# Nanobody edits against RNA 2',3'-cyclic phosphodiesterase

The target is RNA 2',3'-cyclic phosphodiesterase from Bacillaceae.

Target sequence: MAMHYFLALSLPNQIKKILNEWKQQQQLSFQSWVHWEDYHITLAFLGSAPPSSLHTIQQELEKAVYKWKPFSLQLQGLRTFGTSERPRVLWVDVKHSKELFTLQREVHTICEEAGVSLETRPYRPHITVARRWKGQGQLYDLQANEIEELYTASFSAEQLVLFETHPTETPKYKENFKISLHSHSS

Starting nanobody: DVQLVESGGGLVQPGGSLRLSCAASGFTDSLELMGWFRQAPGKEREFIGAIDVRGGKPWYAYSEKGRFTISRDNSKNTLYLQMNSLRPEDTAVYYCAATDDPGSPVFDLDYWGQGTLVTVSS

Predicted starting complex, target first:
Amino acid sequence: MAMHYFLALSLPNQIKKILNEWKQQQQLSFQSWVHWEDYHITLAFLGSAPPSSLHTIQQELEKAVYKWKPFSLQLQGLRTFGTSERPRVLWVDVKHSKELFTLQREVHTICEEAGVSLETRPYRPHITVARRWKGQGQLYDLQANEIEELYTASFSAEQLVLFETHPTETPKYKENFKISLHSHSS
Amino acid sequence: DVQLVESGGGLVQPGGSLRLSCAASGFTDSLELMGWFRQAPGKEREFIGAIDVRGGKPWYAYSEKGRFTISRDNSKNTLYLQMNSLRPEDTAVYYCAATDDPGSPVFDLDYWGQGTLVTVSS
Repeated sequence: MAMHYFLALSLPNQIKKILNEWKQQQQLSFQSWVHWEDYHITLAFLGSAPPSSLHTIQQELEKAVYKWKPFSLQLQGLRTFGTSERPRVLWVDVKHSKELFTLQREVHTICEEAGVSLETRPYRPHITVARRWKGQGQLYDLQANEIEELYTASFSAEQLVLFETHPTETPKYKENFKISLHSHSS
Repeated sequence: DVQLVESGGGLVQPGGSLRLSCAASGFTDSLELMGWFRQAPGKEREFIGAIDVRGGKPWYAYSEKGRFTISRDNSKNTLYLQMNSLRPEDTAVYYCAATDDPGSPVFDLDYWGQGTLVTVSS
């Protein structure tokens, strides 16, 4: 079975707990709900990239990290991908962050220079919480299921992680390596 | 709904070439992504590559080392897979897939064709 990898920002446990508490109050009929330890914001999906490419990516990320500083992100409520009536993905939005888009672009460049072709669709940062609507009717009025923290919680984006996907485990995602963003005195 | 129909599979000798086609029909104006996958007997389905149908370059799984080329008709209704220098290990059912959801994961697309068999054998 081919191992799939992706690079992501990991979330602080405080944010994961907010999302998990909200999730436990939901009665929405999605086929699968993301385990709270697996919440993240994807930067790049690498698929089954070989170990040599992953090693090169890690080395280049470690060189680049001194250019990156921790930055703030704020949650911006529930959204869906897919048809509005039968969504494929339920997710939590984040307020636009120039820093996040710059980081994602630089990570993509590092991956492509290491020989991993990446998708070209516009980047849409999000935190996936559930997949594949299976309810009897259509999903309407999503805001009725929100709590205030889904709009107001802020956190510092501080860690970039390469995750391995283990589809039969819970939680599914295991850290392969982690790189901390650092403030630099200059 | 979108319907996808693959064609162009068949028996080919090692070293040969094939061009697969995927005709899309139905509500195709909102398609975001189309791609090719394959599944060899006894193996998991494998991503080959994909293209953003709104004007992006194709991209490929790392394991594809330049023998396969993905292209799209200017009409936006037909996706192609040009396969060159075929080997027995390329024997598989080849699937076309697509999505109209900008957030769909690359490996979990909404619409799938029935597949076309490619056999590479002497």

Every structure here is a computed model of target and binder, and every outcome is a prediction drawn from those models, not a measurement.

## The middle of CDR3

Problem 1. In the starting binder, our first template, Pro102 hydrogen-bonds through its backbone to target Arg121. What does p.Pro102Glu do?

Solution. Predicted binding is about the same, so the template stays. Glu102 touches target Phe81 and forms a salt bridge with target Arg124, gains that may merely offset the lost hydrogen bond.

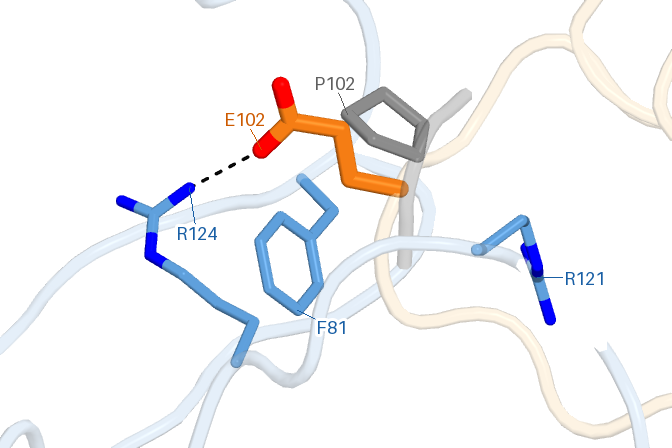
The edit p.Pro102Glu, with the old side chain gray, the new one orange, and target Phe81, Arg121 and Arg124 blue. In every panel, a dashed line is a polar contact in that particular model; the description keeps to bonds found in a majority of the models.

Problem 2. Binder Phe107 rests against target His4, Phe45 and Gly47. How does p.Phe107Tyr fare?

Solution. The mutant ranks about level with the template and is not kept. Tyrosine meets the same residues, suggesting that its hydroxyl adds little to the ring.

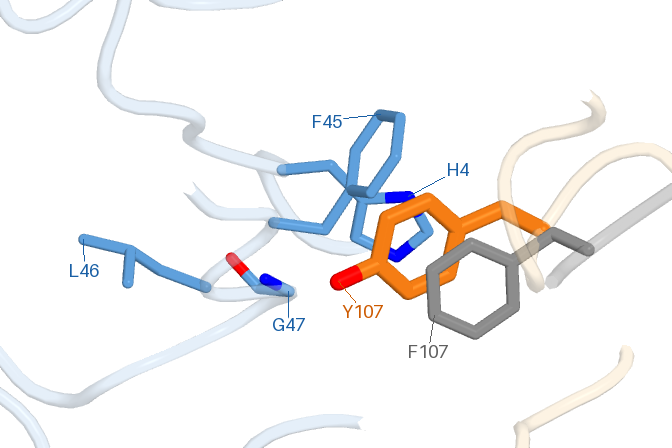
The edit p.Phe107Tyr beside target His4, Phe45 and Gly47.

Problem 3. Binder Gly103 only grazes target Phe81 and Arg121. What follows from p.Gly103Asp?

Solution. The calculation shows no real preference, and glycine stays. Asp103 hydrogen-bonds to target His126 and Thr128 and pairs with the charge of target Arg131. However, the binder shifts and loses contacts with target Phe45, Phe81 and Gly82, which may cancel the benefit.

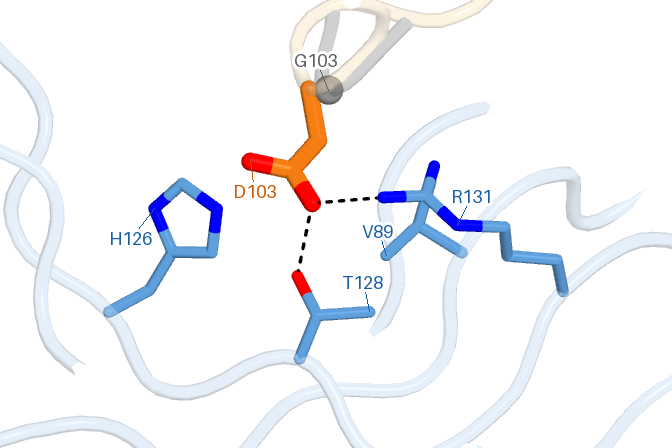
The edit p.Gly103Asp near target His126, Thr128 and Arg131, with the old binder overlaid on the new pose.

Problem 4. The backbone of binder Ser104 hydrogen-bonds to target Arg121. How does p.Ser104Trp compare?

Solution. It is predicted to impair binding and is dropped. Trp104 reaches target Phe45 and Glu119, but binder Phe107 and Val106, respectively, lose those partners, and the backbone bond disappears. The bulky indole probably displaces its neighbours.

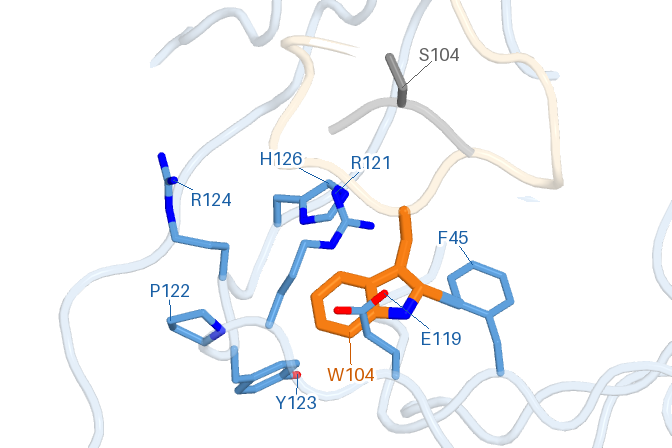
The edit p.Ser104Trp near target Phe45, Glu119 and Arg121, with the old binder overlaid on the new pose.

Problem 5. Binder Gly103 still makes only glancing contact with target Phe81 and Arg121. What does p.Gly103Leu do?

Solution. Predicted binding is stronger, and this mutant becomes the template. Leu103 lies against target Trp91, Arg124 and His126. It likely fills space that glycine leaves empty, covering aromatic surface without aspartate's cost of burying a charge.

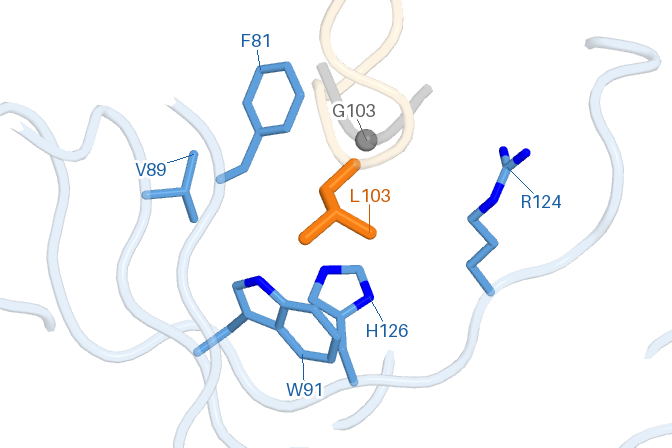
The edit p.Gly103Leu among target Trp91, Arg124 and His126.

## CDR3 and its neighbouring loops

Problem 6. Binder Leu33, in CDR1, touches target Arg121, while binder Asp110, in CDR3, forms salt bridges with target Arg88 and Arg132. What happens with p.Leu33Gln and p.Asp110Glu together?

Solution. The mutant ranks lower and is set aside. Gln33 keeps the Arg121 contact and hydrogen-bonds to target Glu119, but Glu110 pairs only with Arg132. The longer acid may fit poorly between the arginines, though either edit could be responsible.

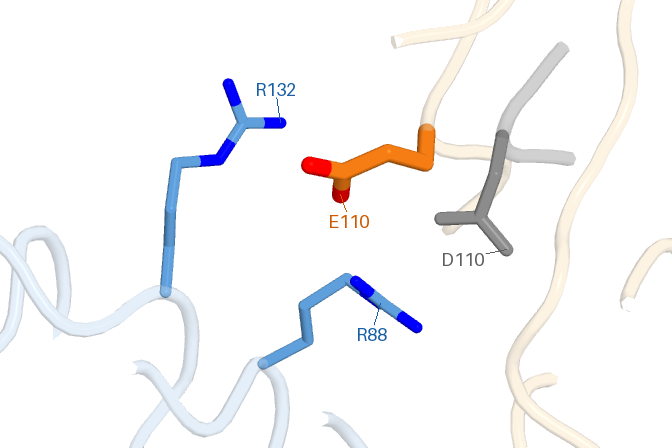
The edit p.Asp110Glu with target Arg88 and Arg132.

Problem 7. Binder Trp59, in CDR2, covers target Ser117, Leu118 and Glu119. Binder Asp101 touches target Phe81 and makes a backbone hydrogen bond to target Arg121. How do p.Trp59Tyr and p.Asp101Ile fare together?

Solution. Predicted binding is far weaker, so neither is kept. Tyr59 retains tryptophan's partners, and Ile101 meets target Phe81, Arg88 and Val89. The backbone bond is gone, as is binder Asp110's salt bridge to Arg88. A hydrocarbon replacing an acid beside that arginine may be costly, but the smaller ring at 59 could also matter.

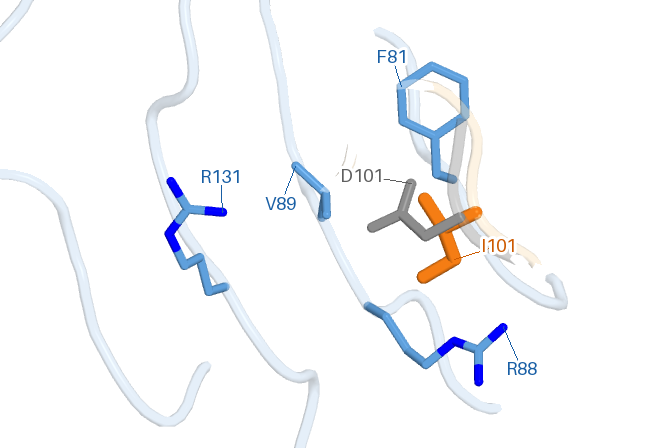
The edit p.Asp101Ile beside target Phe81, Arg88 and Val89.

Problem 8. Binder Ser104 holds target Arg121 through a backbone hydrogen bond. What is the effect of p.Ser104Val?

Solution. The edit is predicted to boost binding and joins the template. Val104 preserves the bond and touches target Arg88, while binder Leu103 now reaches target Val89. A compact, branched side chain seems to add nonpolar contact where tryptophan is too large.

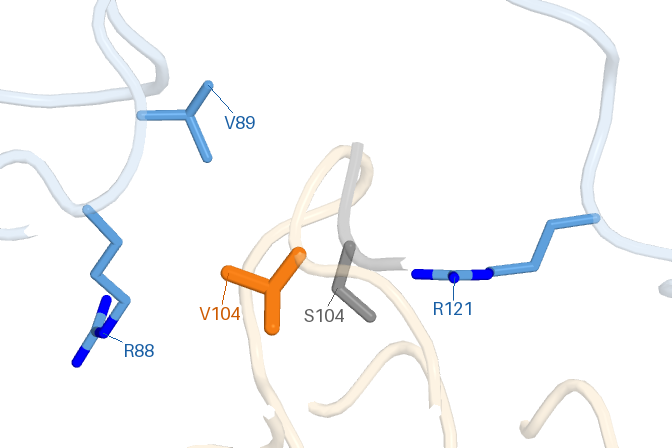
The edit p.Ser104Val with target Arg88, Val89 and Arg121.

Problem 9. In this template, binder Phe107 contacts target His4 and Phe45. What does p.Phe107Tyr do here?

Solution. The ranking hardly moves, and the template stands. Tyr107 keeps Phe45 but loses His4, so the contact with Phe45 may be the more important one.

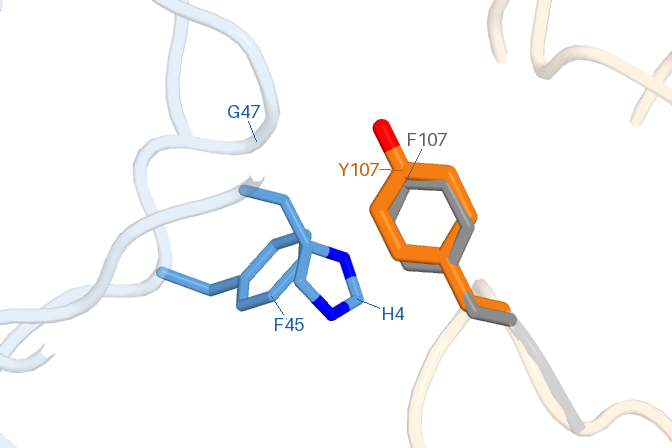
The edit p.Phe107Tyr near target His4, Phe45 and Gly47.

Problem 10. At the end of CDR3, binder Tyr111 hydrogen-bonds to target Arg88. How does p.Tyr111Pro compare?

Solution. The calculation strongly disfavors it, and tyrosine stays. Pro111 has no lasting contact with the target, and binder Asp110 loses its salt bridge to target Arg132. Besides removing the hydrogen bond, proline probably distorts the loop by restricting its backbone.

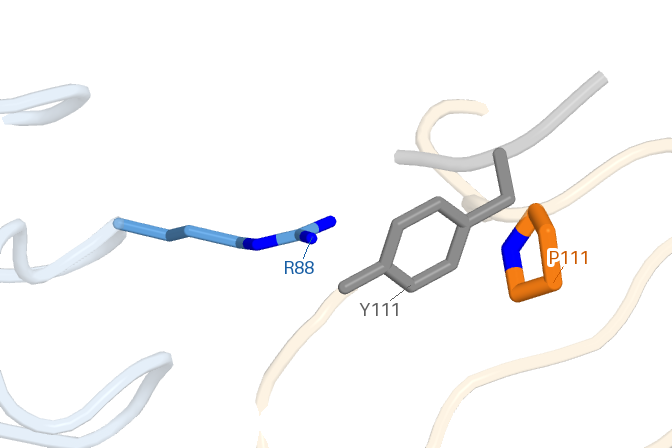
The edit p.Tyr111Pro and target Arg88.

Problem 11. Binder Gly55, in CDR2, has no consistent target partner, while binder Phe107 touches target His4 and Phe45. What comes of combining p.Gly55Arg and p.Phe107Tyr?

Solution. The mutant ranks higher, and both edits enter the template. Arg55 leans on target Pro122, Tyr107 keeps Phe45, and binder Asp52, Lys57 and Trp59 all gain contact with target Thr120. Because p.Phe107Tyr alone is neutral on the same template, the gain likely depends on arginine drawing CDR2 against the target.

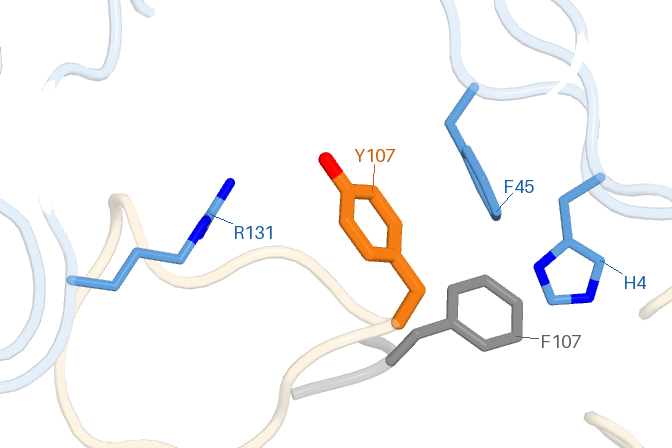
The edit p.Phe107Tyr with target His4, Phe45 and Arg131.

Problem 12. Binder Asp29, in CDR1, lacks a persistent target contact, and binder Asp101 touches target Phe81. What do p.Asp29Phe and p.Asp101Glu do together?

Solution. Predicted binding is essentially unchanged, and neither is carried forward. Phe29 meets target Thr83. Glu101 keeps Phe81, hydrogen-bonds to target Ser84 and the backbone of target Arg88, and forms a salt bridge with that arginine. These added contacts do not explain the flat result.

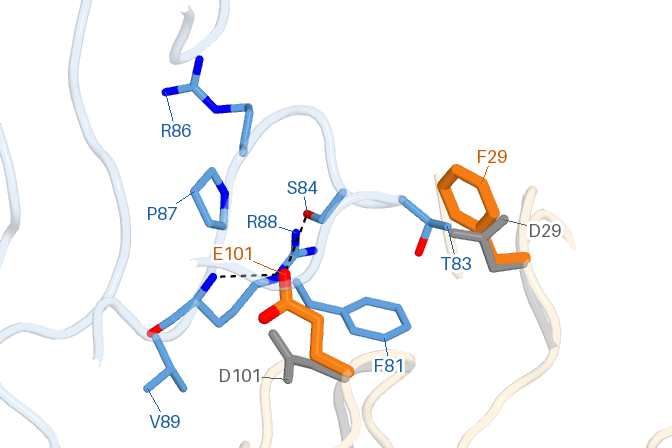
The edits p.Asp101Glu and p.Asp29Phe near target Phe81, Thr83, Ser84 and Arg88.

## Around the target's arginines

Problem 13. Binder Pro102 sits against target Phe81 and Arg124, its backbone bonded to target Arg121. Binder Asp110 bridges target Arg88 and Arg132. How do p.Pro102Met and p.Asp110Thr fare together?

Solution. They are predicted to diminish binding greatly and are discarded. Met102 retains only Phe81, and Thr110 touches Arg88 but cannot form salt bridges. Lost charge pairing is a plausible cause, as is a looser loop, although glutamate at 102 is tolerated in the starting binder.

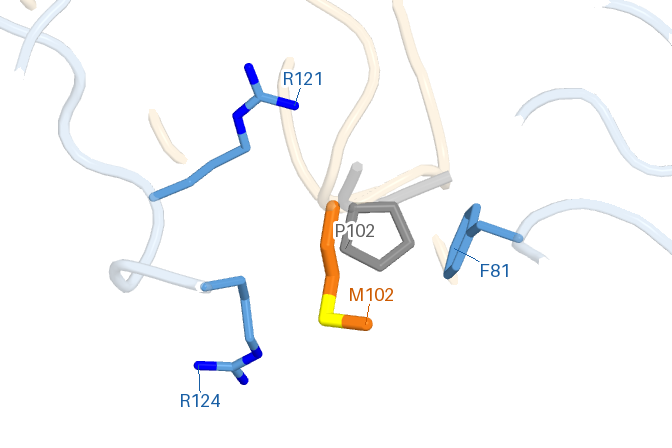
The edit p.Pro102Met beside target Phe81, Arg121 and Arg124.

Problem 14. Binder Arg55 contacts target Pro122. Binder Val104 touches target Arg88 and bonds through its backbone to target Arg121. What follows from p.Arg55Lys with p.Val104Leu?

Solution. This mutant ranks far lower, leaving the template in place. Lys55 trades Pro122 for a hydrogen bond to the backbone of target Thr120. Leu104 keeps its backbone bond but loses Arg88, and binder Asp110 no longer pairs with target Arg132. Both edits conserve chemical class, so shape probably matters at one or both sites.

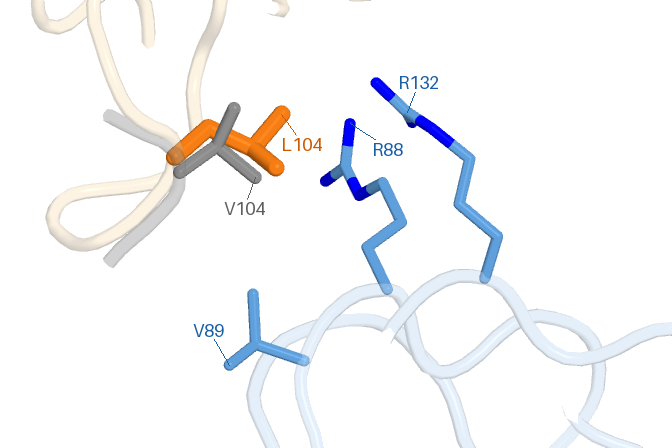
The edit p.Val104Leu with target Arg88, Val89 and Arg132.

Problem 15. Binder Glu32, in CDR1, just brushes target Arg121. What does p.Glu32Ser do?

Solution. The calculation rates the two about equally, so glutamate remains. Ser32 hydrogen-bonds to Arg121, perhaps only making up for the loss of a nearby negative charge.

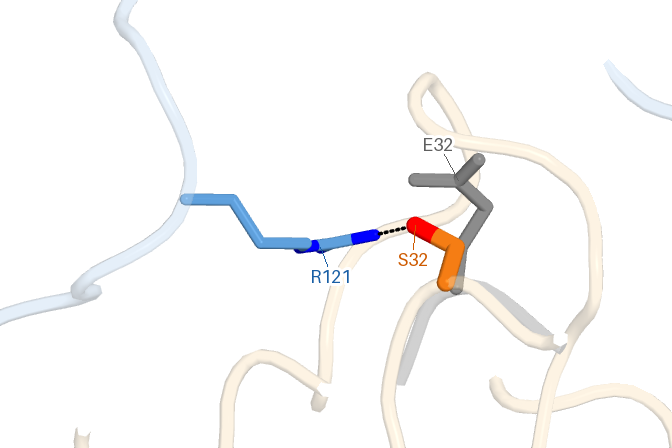
The edit p.Glu32Ser beside target Arg121.

Problem 16. Binder Leu109 makes a backbone hydrogen bond to target Arg132, and binder Asp110 pairs with target Arg88 and Arg132. What is the effect of p.Leu109His with p.Asp110Leu?

Solution. Predicted binding is much weaker, and the template is retained. His109 scarcely reaches Arg132, Leu110 touches Arg88 without any salt bridge, and binder Asp108 loses its backbone bond to Arg132. Disruption of this polar network likely explains the drop, though the edits' shares cannot be separated.

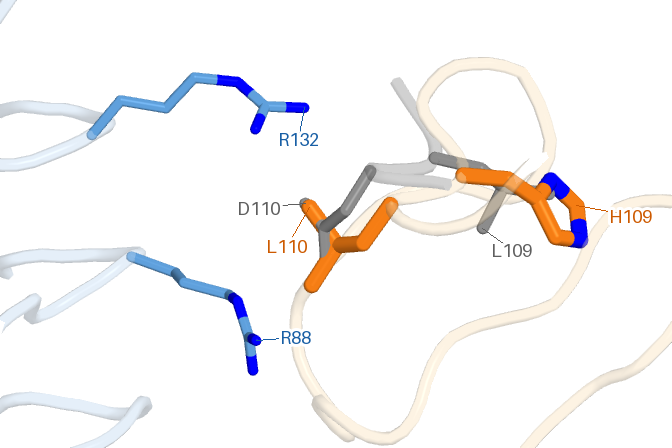
The edits p.Asp110Leu and p.Leu109His with target Arg88 and Arg132.

## The whole interface

The best design overall is the mutant from Problem 11. It carries p.Gly55Arg, p.Gly103Leu, p.Ser104Val and p.Phe107Tyr, and its predicted binding is far stronger than the starting binder's.

Final sequence: DVQLVESGGGLVQPGGSLRLSCAASGFTDSLELMGWFRQAPGKEREFIGAIDVRRGKPWYAYSEKGRFTISRDNSKNTLYLQMNSLRPEDTAVYYCAATDDPLVPVYDLDYWGQGTLVTVSS

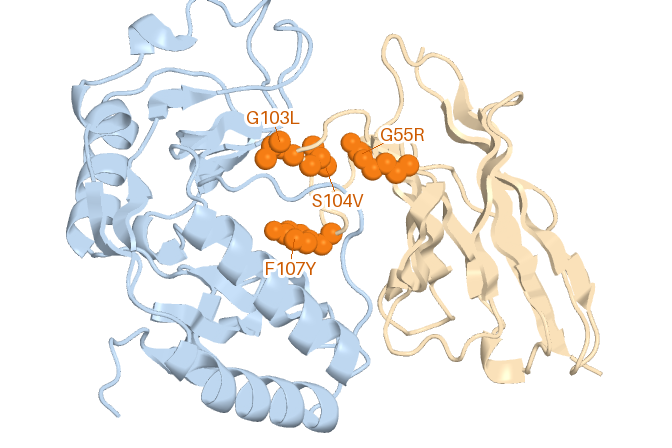
The final complex, with the target pale blue, the binder pale orange and side chains that differ from the start as orange spheres.

The predictions favor a CDR3 with a nonpolar middle and a polar end. Binder position 103 suits leucine, against target Val89, Trp91 and His126, and position 104 suits compact valine. Either phenylalanine or tyrosine serves at 107, beside target Phe45. Binder Asp108, Asp110 and Tyr111 supply the charges and hydrogen bonds that hold target Arg88 and Arg132. In CDR2, the favored arrangement places binder Arg55 on target Pro122 and binder Trp59 along target Ser117 to Thr120.

The calculation disfavors tryptophan at binder position 104 and proline at 111. Every mutant that replaces Asp110 also ranks lower, though each carries a second edit, and the pairs Tyr59 with Ile101 and Lys55 with Leu104 rank far lower. Extra polar contacts at 32, 101, 102 or 103 bring no clear predicted gain, so the models favor filling space with well-fitted side chains while preserving the network around the target's arginines.